# Mutating a minibinder against a globin-sensor domain

The target was a globin-sensor domain-containing protein from Thermofilaceae, possibly a single domain of the full protein. Its site was largely helical, with nonpolar residues such as M73, F81 and M84 lying near the charged E76, D86, E90 and R97.

Target sequence: MQEEILAEVVREGEVAFRLLGLTSSEVGRLQSLAPSILEREEEIVSSTLEAIKKMPETSSILQDESAELGLRMVLESLLTFLFMGDYGREHAETAFRAGLAFIQLGLSEGILVGSVGHLVGEAARFLDSPTDVPALVKAAYWNLAVVLHAYQHLRMFIIREAAGISGKVLDRLVKLYTAQVLEKMGVKIHS

Starting design, a 64-residue minibinder with two helices: MKKKELTKKERKEAKKIWKKYIRLIKKLFDGGGGFVEMALLRKEFKKELKEFYKKWDKDNKREK

Predicted starting complex, target first:
């Protein structure tokens, strides 16, 4: 993995962390809940995995036993990130790798976002107090911000390689032509 | 049963277990480790974490 890519991921994680306002107390609170949540890991992860498997978009992909095992391992990692995470460099780098694993499995960003949401919903049943929910929501959105960056990075890398242009040139083209392209697609800003 | 919060010292110890896990998972991703190796690593992590919390938890009631 290129150090430049990982440095970008870490910076995006830092931006998300500042905006979300996760406190040291909230991080510690999630860590105190981790033993009870991880004791229920099989129940939480299996429920989420079964929900994904029922979708027509995933059925052919997940008929493969290796793909199903891979998805289970990624979901277990995400659950651990939600409760044990410290929001540091190594956490961000590994969450980004979980995003790449989703891409490798052939799963869309939509499935990823839904999967994290499903994990959060299932885990919330085992929280000690409703006052733990804001911390869990912040944890979920921080992890999503980092994990989803994998999809954006892969797209930008493919476009740059196929077009033979630098990332700086691509950024300029995006700024120059976005309104024109959206208009050609029939997209209205108010929609 | 009243919930137990980790002290600052205990949180540092839990963080060491987390750091060990995250570094090992990263190495598996980087080194092309298989899903079986990930499962074994995760089993050891959960065991280590459970043993840590048993020392500092109220009679392991949070595990039930």
């Amino acid at each position: 993995m290129q150090e430049e890519i990982l440095a970008e991921v870490v910076r995006e994680g830092e931006v998300a962390f500042r905006l979300l306002g996760l406190t040291s107390s909230e991080v510690g609170r999630l860590q105190s809940l981790a033993p009870s949540i991880l004791e229920r890991e099989e129940e939480i992860v299996s429920s989420t995995l079964e929900a994904i498997k029922k979708m027509p978009e995933t059925s052919s992909i997940l008929q493969d036993e290796s793909a199903e095992l891979g998805l289970r391992m990624v979901l277990e990692s995400l659950l651990t990130f939600l409760f044990m995470g410290d929001y540091g460099r190594e956490h961000a780098e590994t969450a980004f790798r979980a995003g790449l694993a989703f891409i490798q499995l052939g799963l869309s960003e939509g499935i990823l976002v839904g999967s994290v949401g499903h994990l959060v919903g299932e885990a919330a049943r085992f929280l000690d107090s409703p006052t733990d929910v804001p911390a869990l929501v912040k944890a979920a959105y921080w992890n999503l911000a980092v994990v989803l960056h994998a999809y954006q990075h892969l797209r930008m890398f493919i476009i740059r390689e196929a077009a033979g242009i630098s990332g700086k040139v691509l950024d300029r083209l995006v700024k120059l032509y976005t309104a024109q392209v959206l208009e050609k697609m029939g997209v209205k800003i108010h929609s | 049963m009243k919930k137990k919060e980790l002290t600052k010292k205990e949180r540092k110890e839990a963080k060491k277990i987390w750091k060990k896990y995250i570094r090992l998972i990263k190495k598996l991703f980087d080194g092309g480790g298989g899903f079986v190796e990930m499962a074994l690593l995760r089993k050891e992590f959960k065991k280590e974490l459970k043993e840590f919390y048993k020392k500092w938890d109220k009679d392991n009631k949070r595990e039930k």

All structures and binding outcomes here were computed rather than measured. Each design was compared with its parent, the best design up to that point.

## A14->Q

Binder A14, in helix 1, only grazed target M84. Under A14->Q, the interface was predicted to become much stronger, and this design became the parent. The glutamine lay against target M84 and hydrogen-bonded to the backbone of Q31, so its length and amide probably supplied an anchor beyond alanine's reach.

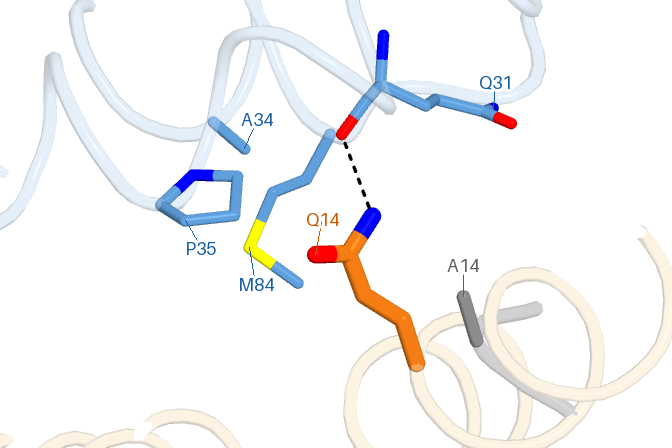
A14->Q beside target Q31, A34, P35 and M84, with the old side chain gray, the new one orange and target residues blue. Here and below, any dashes link polar atoms that lie close in one sampled model; the description keeps to bonds found in a majority of the models.

## F35->V

Binder F35, in helix 2, covered target L69, G70, A101 and L105. F35->V rendered the modelled binder less potent and was discarded. Valine retained only target L69 and G70, apparently too short to span the nonpolar patch.

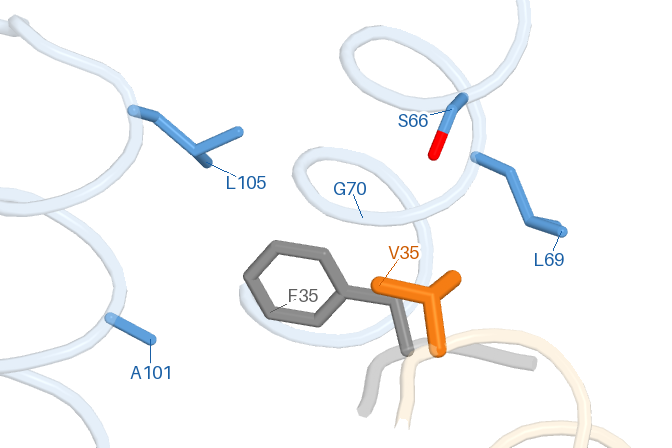
F35->V near target L69, G70, A101 and L105.

## W18->E

Binder W18, in helix 1, touched target T80, F81, M84, G85, D86 and H91, and hydrogen-bonded to D86. The predicted affinity with W18->E trailed far behind the parent's, and the mutation was rejected. No reliable binding arrangement emerged. Glutamate presumably fared poorly because it replaced a large nonpolar surface with a negative charge near target D86.

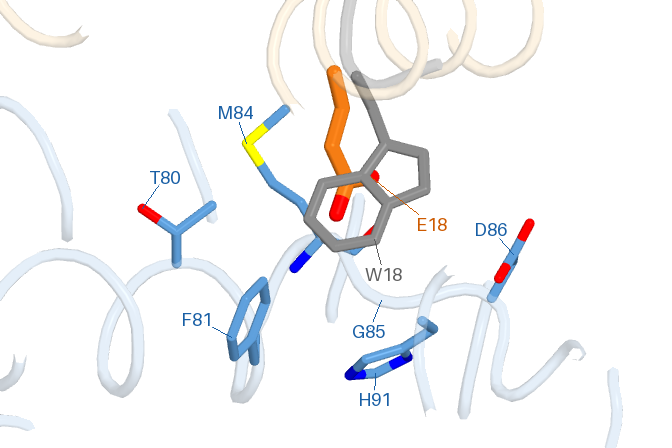
W18->E among target T80, F81, M84, G85, D86 and H91.

## W18->F

The same tryptophan, centred on target F81 and M84, was next replaced with phenylalanine. W18->F was predicted to enhance affinity and was carried forward. The smaller ring kept target T80, F81, M84 and G85 but relinquished D86 and H91. Nonpolar fit therefore seemed to matter more here than the indole's hydrogen bond.

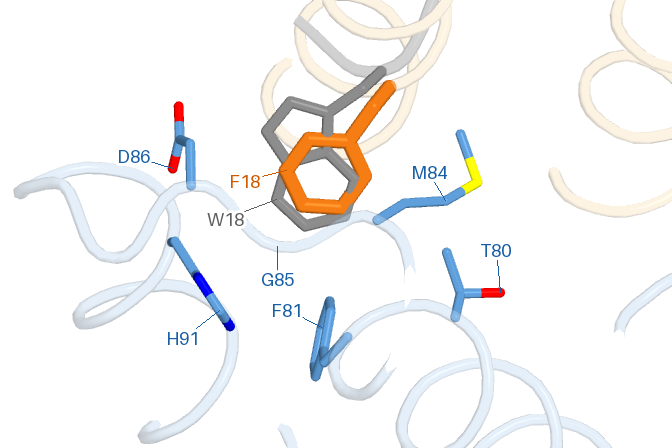
W18->F among target T80, F81, M84, G85, D86 and H91.

## Q14->H/L49->Y

Binder Q14 bonded to the backbone of target Q31, and both it and L49, in helix 2, touched target M84. Q14->H/L49->Y weakened predicted binding and was dropped. Tyrosine additionally reached target A34, P35 and L38, while histidine touched Q31 without the backbone bond. Losing that bond may have been costly, but neither mutation was tested alone.

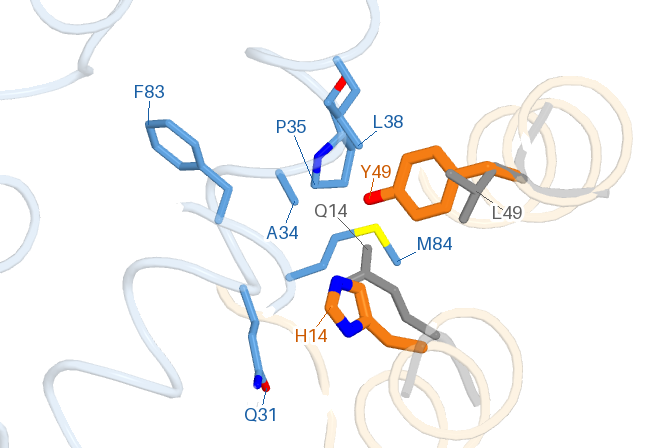
Q14->H/L49->Y near target Q31, A34, P35, L38 and M84.

## M38->Y

Binder M38, in helix 2, rested on target M73. Under M38->Y, the computed interface became weaker, so the parent stood. Tyrosine kept that contact and hydrogen-bonded to target E76, but binder A39 and R42 lost M73, and binder F35 lost A101. The rigid ring may have unsettled its neighbours.

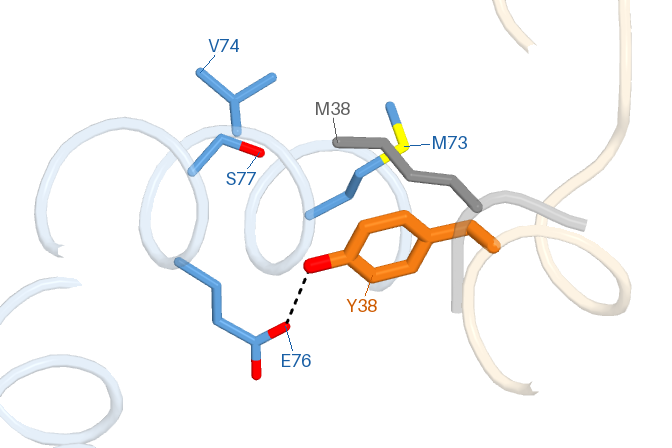
M38->Y near target M73, V74, E76 and S77.

## F35->W/F45->M

In helix 2, binder F35 touched target G70, A101 and L105, and binder F45 touched T80 and M84. F35->W/F45->M left the binder about equally potent in the prediction and was not retained. The binder shifted on the target, with tryptophan meeting L69 and M73 and methionine meeting L38 and M84. Gains and losses possibly balanced.

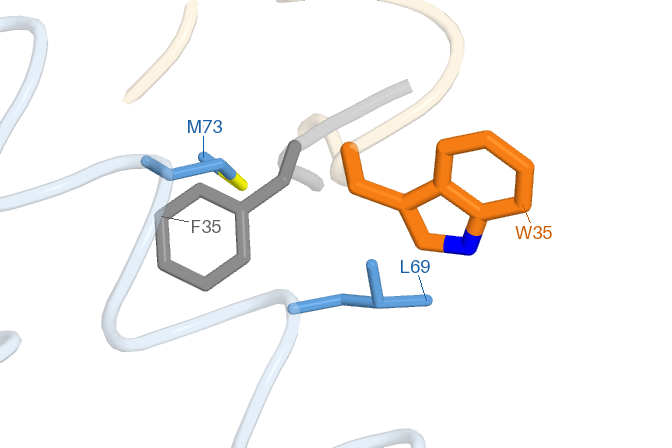
F35->W near target L69 and M73, with the old binder superimposed on the new pose.

## K26->I/F52->L

Binder K26, in helix 1, lay against target R97, whereas F52, in helix 2, made no lasting target contact. The predicted affinity conferred by K26->I/F52->L exceeded the parent's, and both mutations were adopted. Isoleucine contacted target E90, T94 and R97, while leucine remained out of steady contact. Better packing and removal of a positive charge beside target R97 were plausible causes, although the two mutations were never separated.

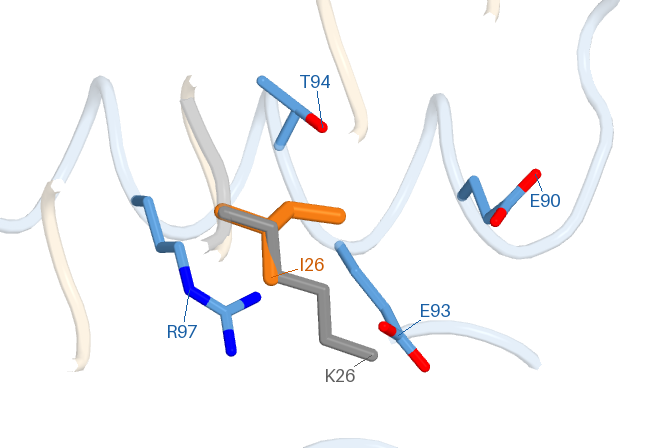
K26->I near target E90, E93, T94 and R97.

## F29->Q

Binder F29, in helix 1, leaned on target R97 and L100. F29->Q was computed to be roughly affinity-neutral and was set aside. Glutamine lost target L100 but hydrogen-bonded to R97, perhaps an even exchange of nonpolar for polar contact.

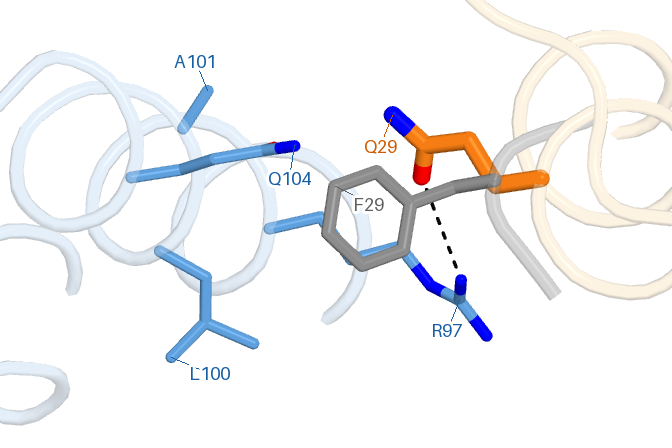
F29->Q near target R97, L100, A101 and Q104.

## K19->R

Binder K19, in helix 1, formed salt bridges with target D86 and E90. K19->R had little effect on predicted binding, and lysine stayed. Arginine bridged only to target D86, suggesting that either cation suited this acidic spot.

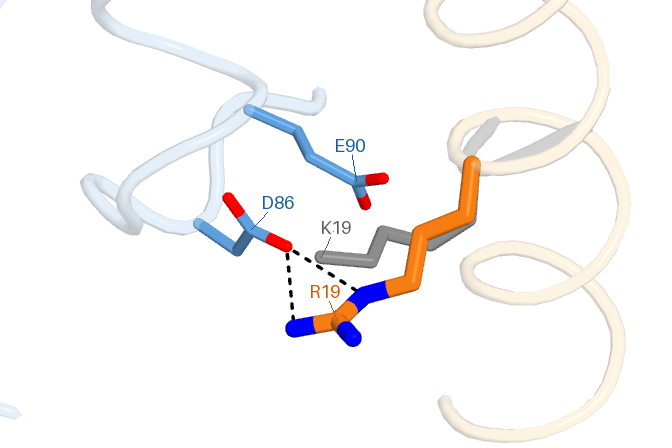
K19->R beside target D86 and E90.

## F35->W

In the current parent, binder F35 touched target L69, G70 and L105. Under F35->W alone, the modelled interface became neither clearly stronger nor weaker, and the parent was unchanged. Tryptophan added target V74 and A101, but phenylalanine apparently already covered enough of the patch.

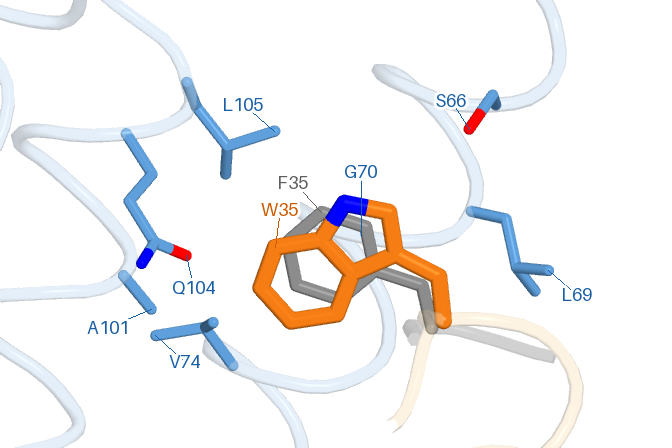
F35->W near target L69, G70, V74, A101 and L105.

## L49->M

Binder L49 sat against target M84. L49->M yielded a binder of similar predicted potency and was not kept. Methionine also reached target L38, yet the two similarly sized nonpolar side chains seemed interchangeable.

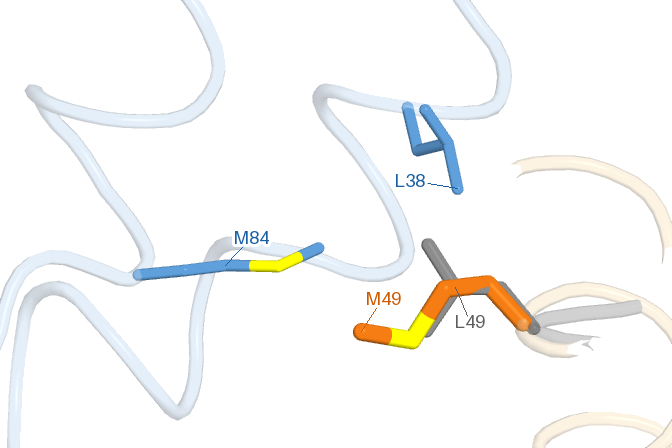
L49->M beside target L38 and M84.

## I22->L

Binder I22, in helix 1, contacted target E90 and T94. The computed affinity with I22->L roughly equalled the parent's, so isoleucine remained. Leucine added target F81 and H91, while binder I26 lost T94, which may have offset the gain.

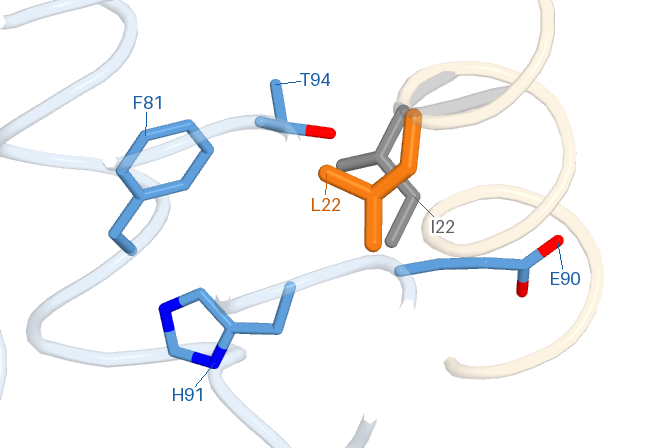
I22->L near target F81, E90, H91 and T94.

## F35->W/M38->Y

Binder F35 lay on target L69, G70 and L105, and binder M38 on M73. F35->W/M38->Y was predicted to be about neutral for affinity and was not adopted. Tryptophan added target A101, and tyrosine touched M73 without bonding to E76. The earlier penalty of M38->Y did not recur, but the parent had also changed, so compensation by tryptophan remained uncertain.

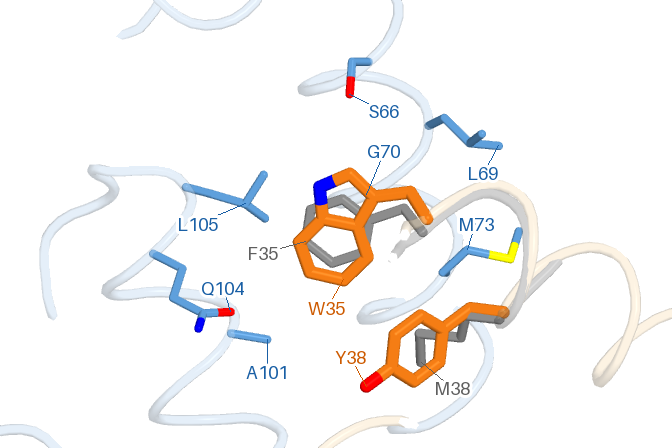
F35->W/M38->Y near target L69, G70, M73, A101 and L105.

## K12->A/F35->W

Binder K12, in helix 1, had no persistent partner on the target, while F35 touched target L69, G70 and L105. K12->A/F35->W made little difference to predicted binding, and the parent was retained. Alanine likewise found no partner, and tryptophan again added target V74 and A101. The resemblance to F35->W alone suggested that position 12 contributed little.

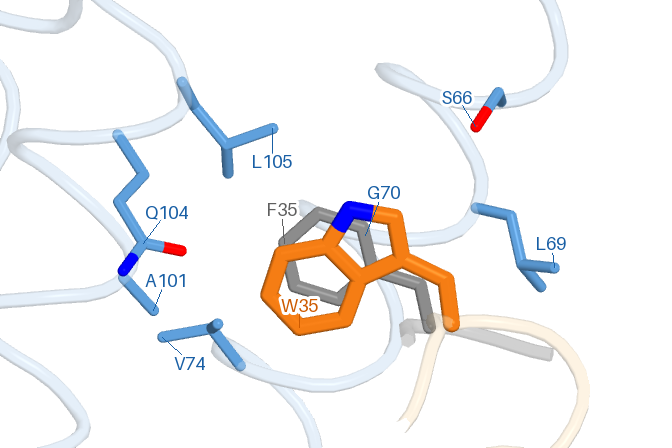
F35->W near target L69, G70, V74, A101 and L105.

## F18->M

Binder F18 nestled against target T80, F81, M84 and G85. Under F18->M, the interface was expected to weaken, and the mutation was discarded. Methionine lost target G85, and binder I22 and I26 both lost T94. A flexible chain probably seated helix 1 less well than the flat ring.

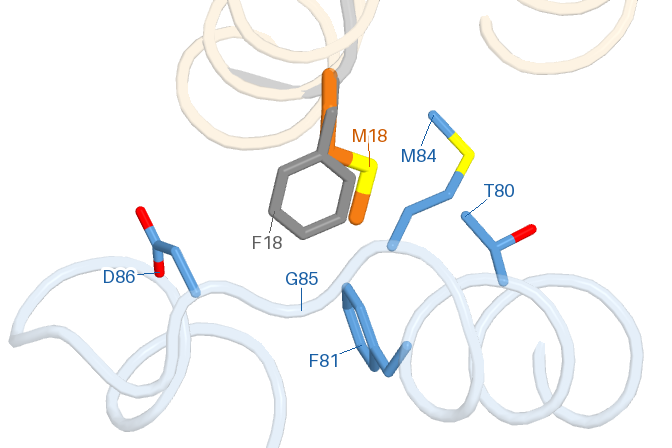
F18->M among target T80, F81, M84, G85 and D86.

## Y21->K

Binder Y21, in helix 1, hydrogen-bonded to target S77. Y21->K rendered the binder far less potent in the prediction and was rejected. Lysine touched target S77 and T80 without that bond, and binder R23 lost its salt bridge to target E90. The missing bond and a charge introduced between the proteins may both have contributed.

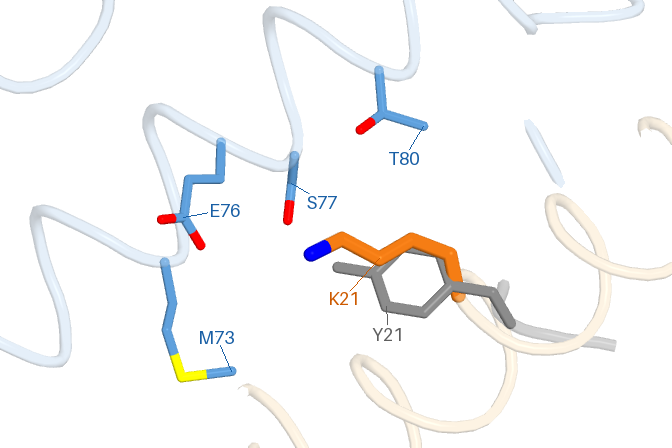
Y21->K near target M73, E76, S77 and T80.

## What the predictions favored

The best design carried A14->Q/W18->F/K26->I/F52->L. It had a confidently modelled interface and was predicted to bind far better than the starting design.

Final sequence: MKKKELTKKERKEQKKIFKKYIRLIIKLFDGGGGFVEMALLRKEFKKELKELYKKWDKDNKREK

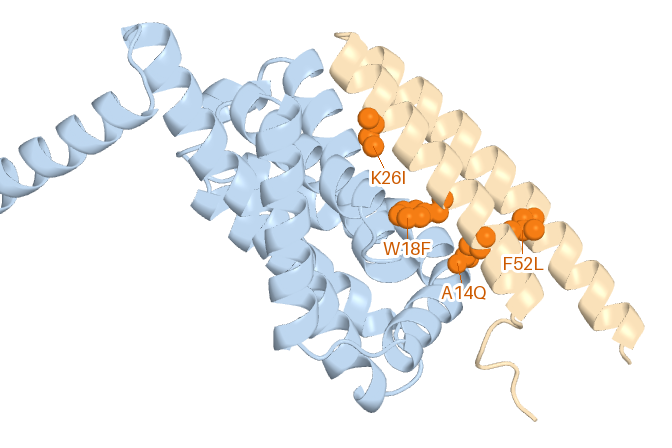
The final complex, with the target pale blue, the binder pale orange and side chains that differ from the start as orange spheres.

The predictions favored a nonpolar core supported by well-placed hydrogen bonds. Binder position 18 did best with phenylalanine against target F81 and M84, position 14 with glutamine reaching the backbone of target Q31, and position 21 with tyrosine bonded to target S77. Position 35 called for a large aromatic over target L69, G70 and L105. Isoleucine at 26, beside target R97, was favored together with leucine at 52.

Binder positions 19, 22, 29 and 49 tolerated the substitutions tried singly. Binder K15, K19, R23, R42 and K46 complemented the target's acidic residues, and binder D30 paired with target R97, although the need for these charges was not tested.

The predictions argued against glutamate or methionine at binder position 18, lysine at 21, a small side chain at 35, tyrosine alone at 38, and the pairing of histidine at 14 with tyrosine at 49. Additional contacts did not by themselves raise predicted affinity.